The target is the C-terminal domain-containing protein of the KstR2 type, a helix-turn-helix transcriptional repressor from Actinomycetes. The sequence used may be just one domain of it.

Target sequence: MSPAALYIHYKTKEELLHRISRIGHDKALEILRTAARREGSARERLADAVSSFVRWHAGRRTTARVVQYELDALGPEARAEIVALRRQVDAEVRGIIEDGVASGEFDVLDVQGTTLAVLSLCIDVARWFSVDGPRTPEEVGALYADLVLRMVAAGQPRA

The site is largely helical and spans two stretches of the target, roughly Pro3 to Gly24 and Arg60 to Glu70, with hydrophobic, polar and charged side chains. A 65-residue minibinder meets it with a five-stranded sheet and its loops.

Starting binder: NKISKMYKIKDPNGDELLIFELDDGTLIAAFQDPEDPDLFVVFIASEDGEVLKEMTKEELEKLIQ

Co-folded model of the target and the binder:
Amino acid sequence: MSPAALYIHYKTKEELLHRISRIGHDKALEILRTAARREGSARERLADAVSSFVRWHAGRRTTARVVQYELDALGPEARAEIVALRRQVDAEVRGIIEDGVASGEFDVLDVQGTTLAVLSLCIDVARWFSVDGPRTPEEVGALYADLVLRMVAAGQPRA
Amino acid sequence: NKISKMYKIKDPNGDELLIFELDDGTLIAAFQDPEDPDLFVVFIASEDGEVLKEMTKEELEKLIQ
């Protein structure tokens, strides 16, 4: 097979970064959709979504950081596509939170703001996680799931 | 698998990316972690598809030798 046959789709660094960003966001979306669509309560689905998303960011931290640093390098069409994927990621988490509010499991003042806070907590793990640190990706995931569930719990004190 | 070719692709902005081609036609592009110089995300394209892997500099060097 010739090199030209493999390069027909990737002629610039920007095109490769776009593909990498797409692969990363597609995986993130797959993770969250799997959690959102599992059987169980909104509580169970949210815990699963948070723990899985955190584990991915801890375990794929270089992918997450490269994608995040290089978003501004994408051209307008590629950037719009990635932004659309990010909106779908947001919608999956927001959907779980909305289900929990409807069922009475969750009590949140601002669903959109809460969704943003949850996603921000999970994504930031890629920035600080270290394999040399005291916690595995699984332990960080479980910790963050517990914290998020406390954040949204019905009757949770508002400090 | 052995490197058969190394070459650069260039953006209109002048940015360059180094591509490694293996003797079976597999292409490898490595992107360094912006905060850890020893870590890379590696894009691997072959007849079997496209895969992202994270690896250390040492692992990457073994892959492209």
């Amino acid at each position: 097979m010739s090199p030209a046959a493999l390069y027909i789709h990737y002629k610039t660094k920007e095109e490769l970064l776009h593909r990498i960003s797409r692969i990363g966001h597609d995986k993130a979306l797959e993770i969250l959709r799997t959690a959102a669509r599992r059987e169980g309560s909104a509580r169970e689905r949210l815990a699963d979504a948070v723990s899985s998303f955190v584990r991915w960011h801890a375990g794929r931290r270089t992918t997450a950081r490269v994608v995040q640093y290089e978003l501004d390098a994408l051209g307008p069409e590629a950037r719009a596509e990635i932004v659309a994927l990010r909106r779908q990621v947001d919608a999956e988490v927001r959907g779980i939170i909305e289900d929990g509010v409807a069922s009475g499991e969750f009590d949140v003042l601002d669903v959109q703001g809460t969704t943003l806070a949850v996603l921000s907590l999970c994504i930031d793990v890629a920035r600080w996680f270290s394999v040399d640190g005291p916690r595995t990706p699984e332990e960080v995931g479980a910790l963050y799931a517990d914290l998020v569930l406390r954040m949204v719990a019905a009757g949770q004190p508002r400090a | 698998n052995k490197i058969s070719k190394m070459y650069k692709i260039k953006d209109p902005n002048g940015d360059e990316l180094l591509i490694f081609e293996l003797d079976d036609g597999t292409l490898i592009a490595a992107f360094q972690d912006p905060e850890d110089p020893d870590l890379f995300v590696v894009f691997i394209a072959s007849e079997d598809g496209e895969v992202l892997k994270e690896m250390t500099k040492e692992e990457l060097e073994k892959l492209i030798q």

All structures and binding outcomes here come from a prediction model, and none is measured experimentally. Each design is made from the best design so far and compared with it.

Should F43L and E54D be made, recognition of the target is predicted to improve. Both lie in binder strands. Leu43 keeps the target's Tyr10 and Leu16 but gives up Arg19, Ile20 and Ile23. Asp54 retains glutamate's hydrogen bonds to target Thr62 and Thr63 and adds one to the Arg61 backbone. The shorter acid may fit this backbone better, though the credit cannot be divided. Both substitutions carry forward.

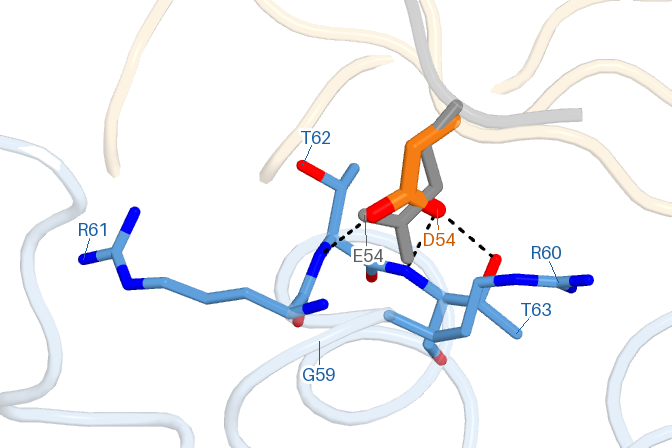
E54D beside target Arg60 to Thr63, with the old side chain gray, the new one orange and target residues blue. The close-ups each come from a single predicted structure, whose polar contacts are dashed; some don't hold up in repeat predictions, and the text doesn't count them.

I9S with D33N appears, in the prediction, highly detrimental to binding. The model cannot place this binder reliably. Ile9, in the first strand, lay against target Lys11 and Thr12, while the loop residue Asp33 formed a salt bridge with target Arg65. Serine offers less hydrophobic surface and asparagine has no charge, so either could be responsible.

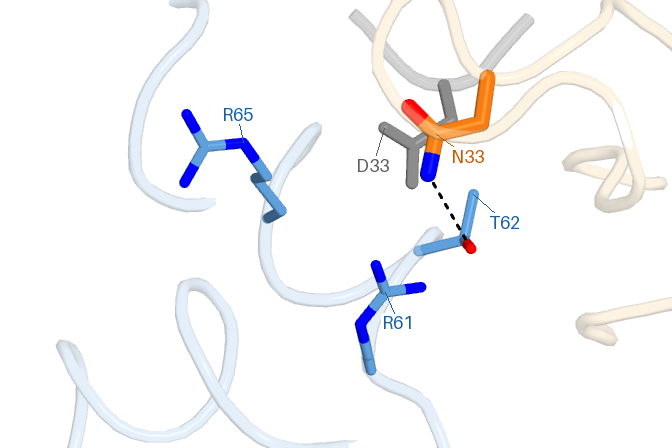
D33N near target Arg61, Thr62 and Arg65.

For I9E, E35Q and V41Q, the predicted direction of binding is steeply downward. No dependable complex emerges. Binder Glu35 loses the charge that paired it with target Arg127, and the fourth strand's Val41, which nestled against target Ile20, Thr63 and Val66, becomes longer and polar, as does Ile9.

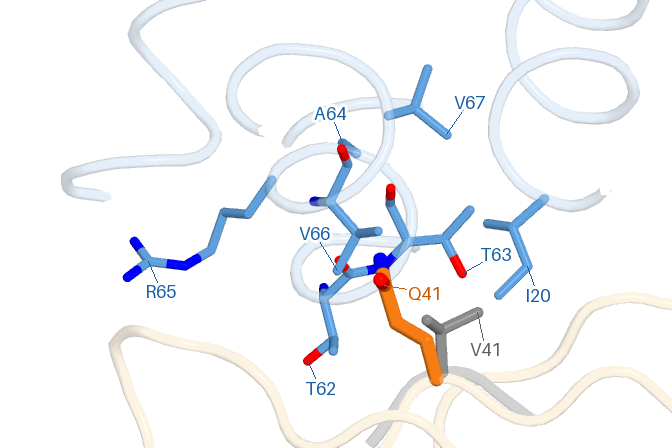
V41Q overlaid on the earlier pose, with target Ile20 and Thr62 to Val67.

If the binder is edited by E35W and V41N, it is expected to bind much less strongly. Its position is again uncertain. Tryptophan cannot form a salt bridge with target Arg127, and asparagine's amide probably suits the nonpolar Ile20 and Val66 poorly.

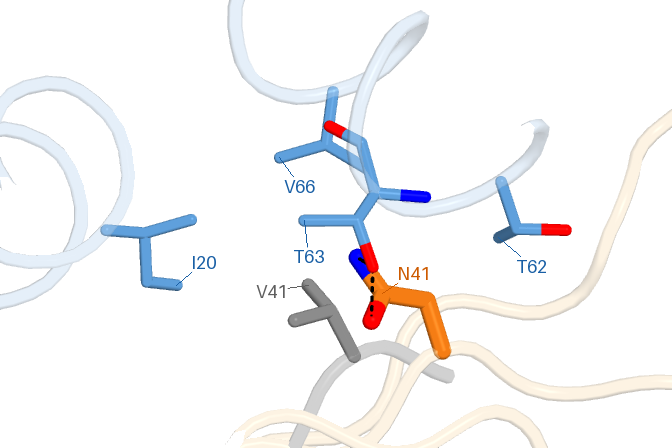
V41N with target Ile20, Thr62, Thr63 and Val66.

Predicted affinity following L39T and S46I turns out far lower. No convincing arrangement is found. Both sit in the binder's fourth strand, where Leu39 only grazed target Arg61 and Thr62 and Ser46 had no consistent partner. The contacts do not explain the loss.

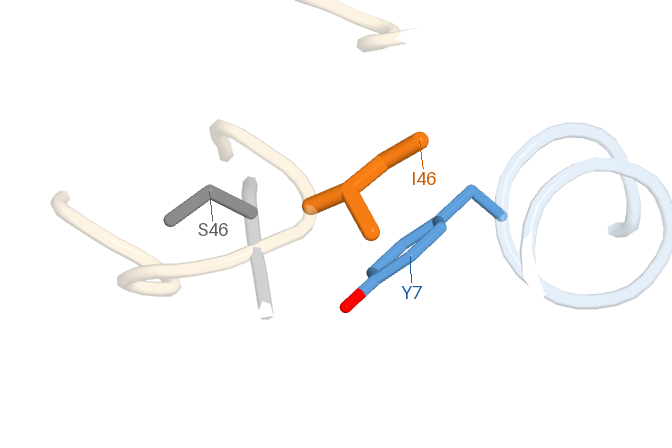
S46I overlaid on the earlier pose, near target Tyr7.

According to the prediction, A30L and D33M make the binder worse at holding the target. It docks differently, with Met33 against target Leu17, Val66 and Tyr69 instead of bonding to Thr62 and Arg65. Leu30, in the third strand, loses alanine's faint touch on target Leu16. The new hydrophobic contacts seem not to repay the lost polar ones.

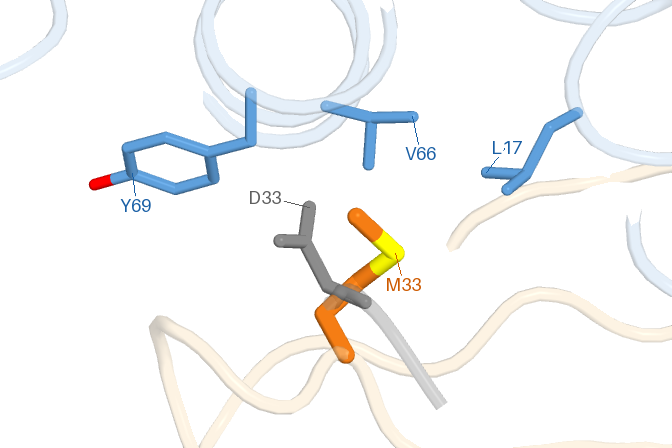
D33M with target Leu17, Val66 and Tyr69, the old binder overlaid on the new pose.

Should E50W and D54H be made, modelled recognition deteriorates sharply. The binder finds no reliable placement. Both acids belong to its fifth strand: Glu50 paired with target Arg19, and Asp54 hydrogen-bonded to the backbone from Arg61 to Thr63. Bulky rings are unlikely to reproduce either interaction.

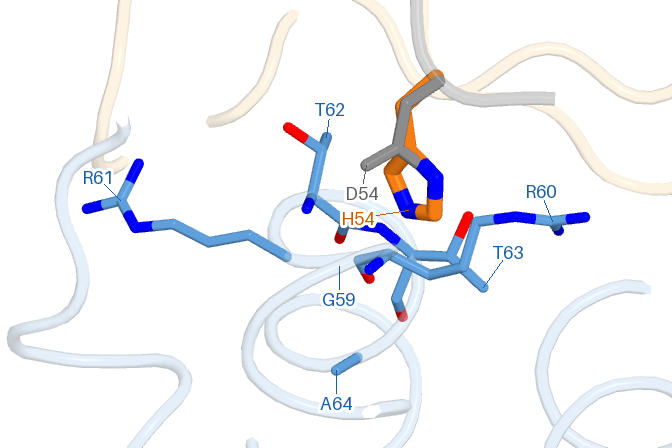
D54H overlaid on the earlier pose, with target Gly59 to Ala64.

L27N with S46D appears beneficial to predicted binding. In the binder's third strand, Leu27 rested on target Tyr10, whereas Asn27 lies along Ala4, Ala5 and Leu6 and hydrogen-bonds to the Leu6 backbone. Asp46 just brushes Ala4, and binder Ile19 and Leu43 now reach Leu6 too. An amide plausibly suits the exposed backbone here, although neither change is tested alone. Both are kept.

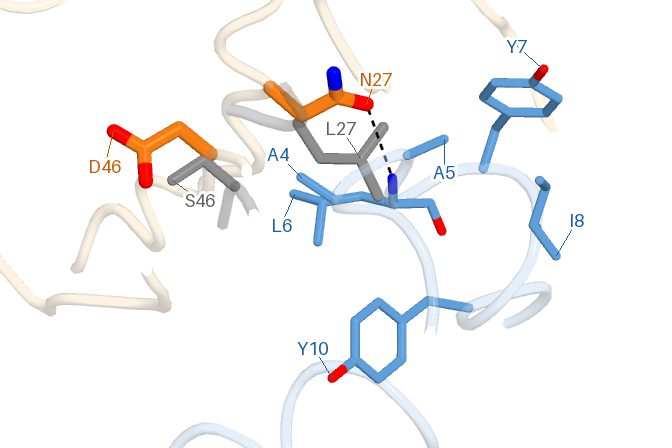
L27N and S46D with target Ala4 to Ile8 and Tyr10.

With L17V, A30L and F40I, computed binding heads sharply downward. The complex is left unresolved. Binder Leu17, in the second strand, covered target Tyr10, Thr12 and Leu16, which valine may be too short to do. Ala30 and Phe40 hardly met the target, so any effect of theirs may act through the binder's fold.

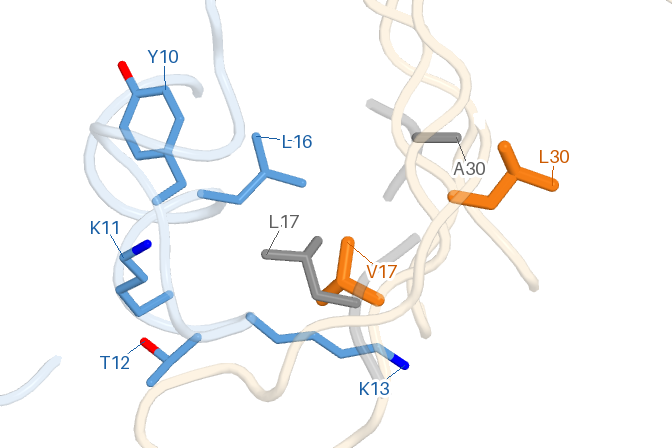
L17V and A30L overlaid on the earlier pose, with target Tyr10 to Lys13 and Leu16.

If the binder receives D11N, E47R and E50N, it is predicted to bind far less strongly. Asn50 loses glutamate's salt bridge to target Arg19 and hydrogen bond to Tyr10. Asn11 exchanges contact with target Thr12 for a graze of Lys13, and the loop's Arg47 finds no lasting partner. The binder shifts, losing contacts with target Tyr7. Removing three acids may be costly opposite this lysine- and arginine-bearing surface.

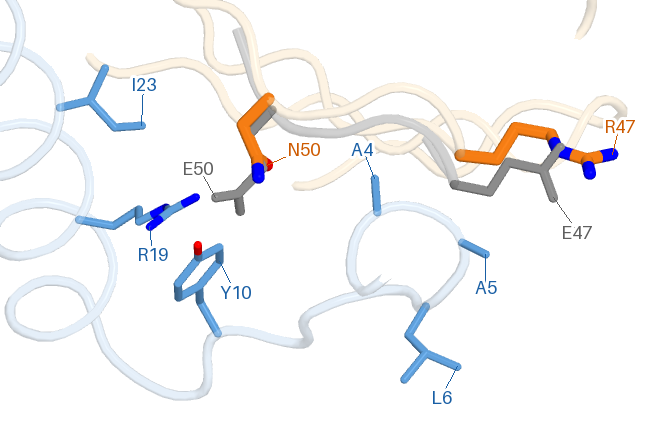
E50N and E47R with target Ala4 to Leu6, Tyr10, Arg19 and Ile23.

Modelled affinity after L17M and A45L is much lower. The docking cannot be trusted. Binder Ala45, in the fourth strand, already touched target Leu6, so leucine may crowd it, while flexible methionine may fit Tyr10, Thr12 and Leu16 less snugly than leucine did.

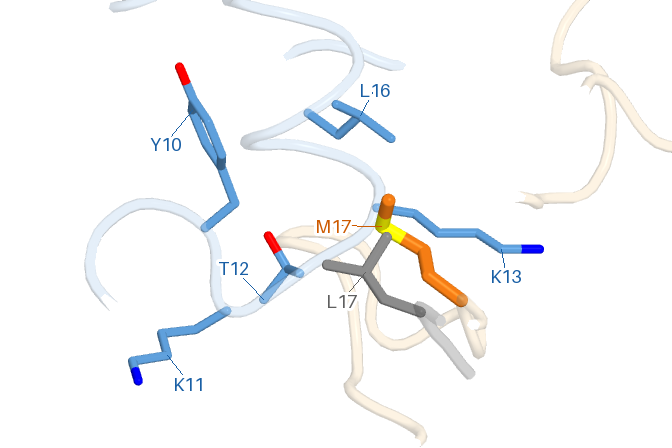
L17M overlaid on the earlier pose, with target Tyr10 to Lys13 and Leu16.

According to the model, D11L, A29I and E50Q leave the binder much worse at holding the target. No clear binding mode remains. Gln50 keeps glutamate's length without the charge for target Arg19. Leu11 replaces an acid beside target Thr12, and Ile29 adds bulk where alanine already met Leu16. Any of these could contribute.

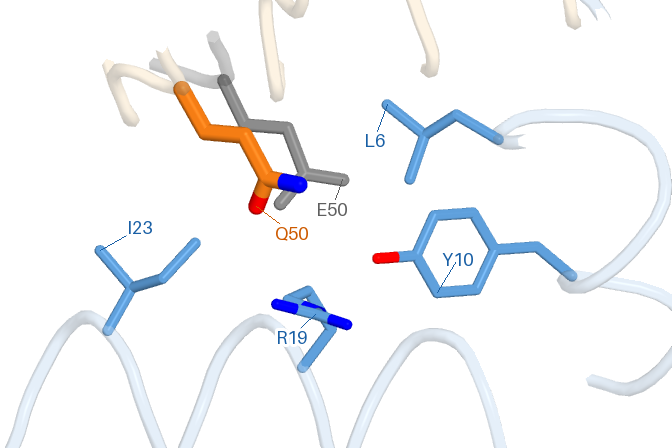
E50Q with target Leu6, Tyr10, Arg19 and Ile23.

Should I9V, F40R and E47Q be made, predicted recognition falls steeply. The model settles on no dependable pose. Binder Ile9 touched target Tyr7 and Lys11, and valine has less reach. Phe40 and Glu47 were marginal to the interface, so the contacts hardly account for so large a drop.

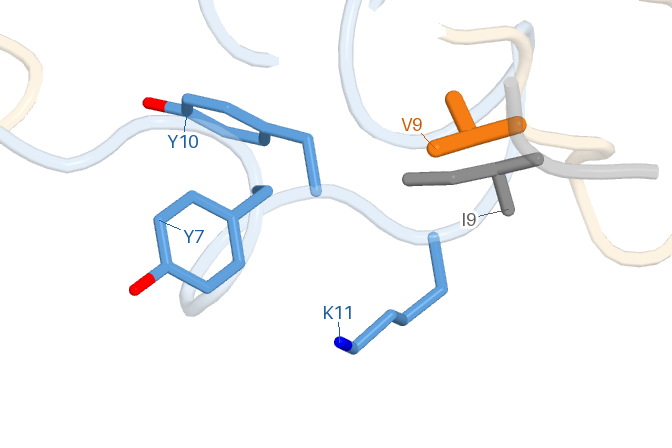
I9V overlaid on the earlier pose, with target Tyr7, Tyr10 and Lys11.

I28V with V41I appears strongly detrimental to computed binding. Yet Ile41 keeps target Ile20, Thr63 and Val66 and adds Thr62, Val28 skims Leu6 as isoleucine did, and binder Asp54 gains a salt bridge with target Arg60. These contacts do not explain the result, and they show that touching more of the target is no guarantee.

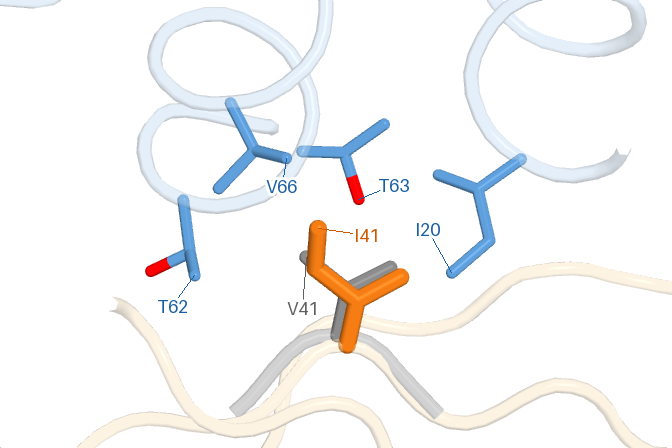
V41I with target Ile20, Thr62, Thr63 and Val66.

For I19F, F31Y and E59Q, predicted binding moves upward. Tyr31, in the binder's third strand, preserves phenylalanine's contacts with target Leu16, Leu17, Ile20 and Val66, reaches Lys13, and hydrogen-bonds to Glu70. Phe19, in the second strand, meets target Leu6 and Tyr7 as isoleucine did, and Gln59, in the binder's helix, has no regular contact. The new hydroxyl is a plausible cause, though it is not isolated. All three carry forward.

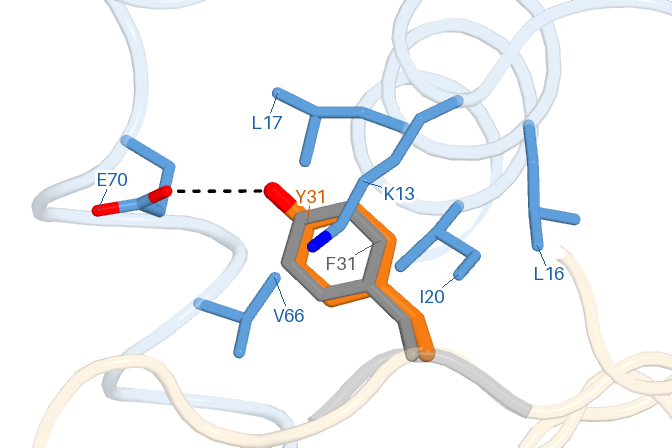
F31Y with target Lys13, Leu16, Leu17, Ile20, Val66 and Glu70.

If the binder is edited by I9E, N27L and L39M, it is expected to bind less strongly. Glu9 loses target Tyr7 and only brushes Lys11. Leu27 keeps Leu6 and adds Pro3, and Met39 settles against Thr62. Binder Glu35 gains a salt bridge with target Arg65, but Tyr31 loses its bond to Glu70. The losses at Tyr7 and Glu70 may outweigh the gains.

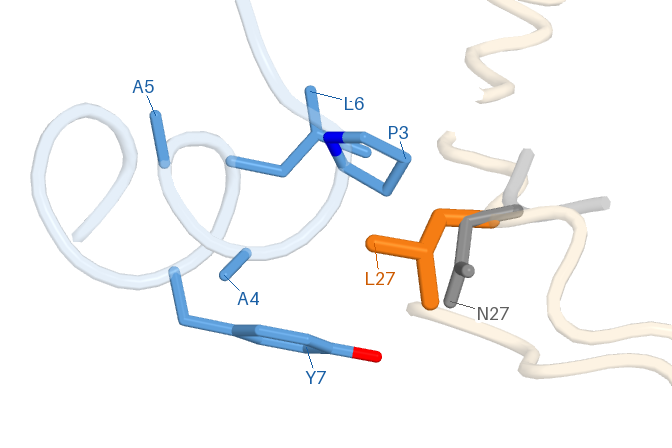
N27L with target Pro3 to Tyr7.

Predicted affinity following L39M and L43D comes out far lower. Met39 again meets target Thr62. Asp43 gives up Leu16 for a hydrogen bond to Tyr10 and a salt bridge with Arg19, while binder Glu50 loses its own Tyr10 bond and Phe19 loses target Tyr7. The new acid may compete with Glu50 while leaving Leu16 less covered.

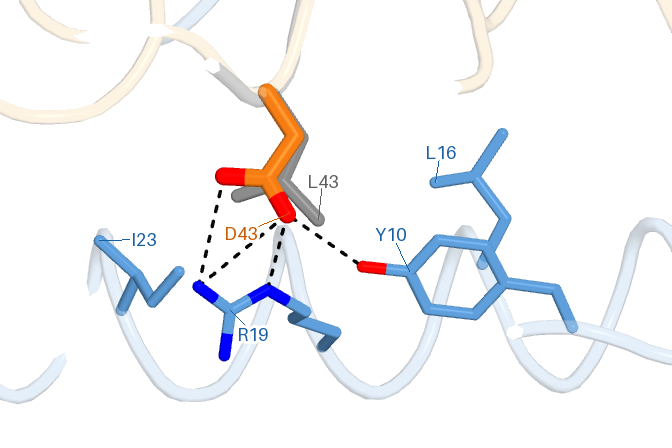
L43D with target Tyr10, Leu16, Arg19 and Ile23.

The best design overall combines F43L, E54D, L27N, S46D, I19F, F31Y and E59Q. It is predicted to bind far better than the starting binder, with a confidently modelled interface.

Final binder: NKISKMYKIKDPNGDELLFFELDDGTNIAAYQDPEDPDLFVVLIADEDGEVLKDMTKEQLEKLIQ

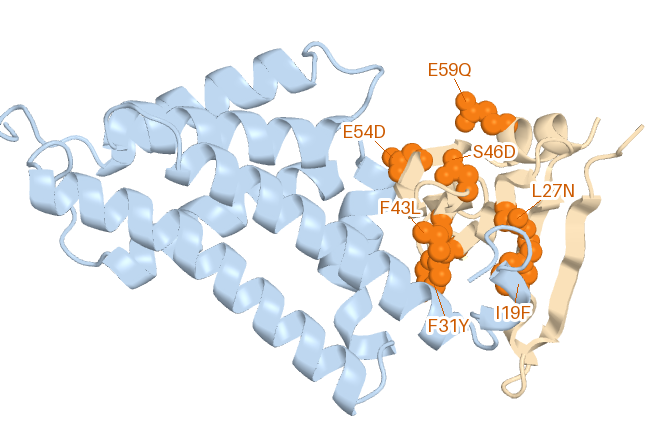
The final complex, target pale blue and binder pale orange, with side chains that differ from the start as orange spheres.

The predictions favor a hydrophobic sheet face bordered by well-placed polar groups, although the grouped substitutions leave each position's share uncertain. At the center, they favor binder Tyr31 spanning target Leu16, Leu17, Ile20 and Val66 with a bond to Glu70, supported by Val41, Leu43 and Leu52. Toward the target's N-terminus, they favor hydrophobic Ile9, Leu17 and Phe19 on the binder, small alanines at 29 and 45, and Asn27 beside target Leu6. Around the rim they favor acids: binder Asp11 at the target's Lys13 backbone, Asp33 at Arg65, Glu35 at Arg127, Glu50 at Arg19 and Tyr10, and Asp54 at the backbone of Arg61 to Thr63. They disfavor designs that remove those charges, put polar side chains at 9, 41 or 43, or add bulk at 29, 30, 41 or 45.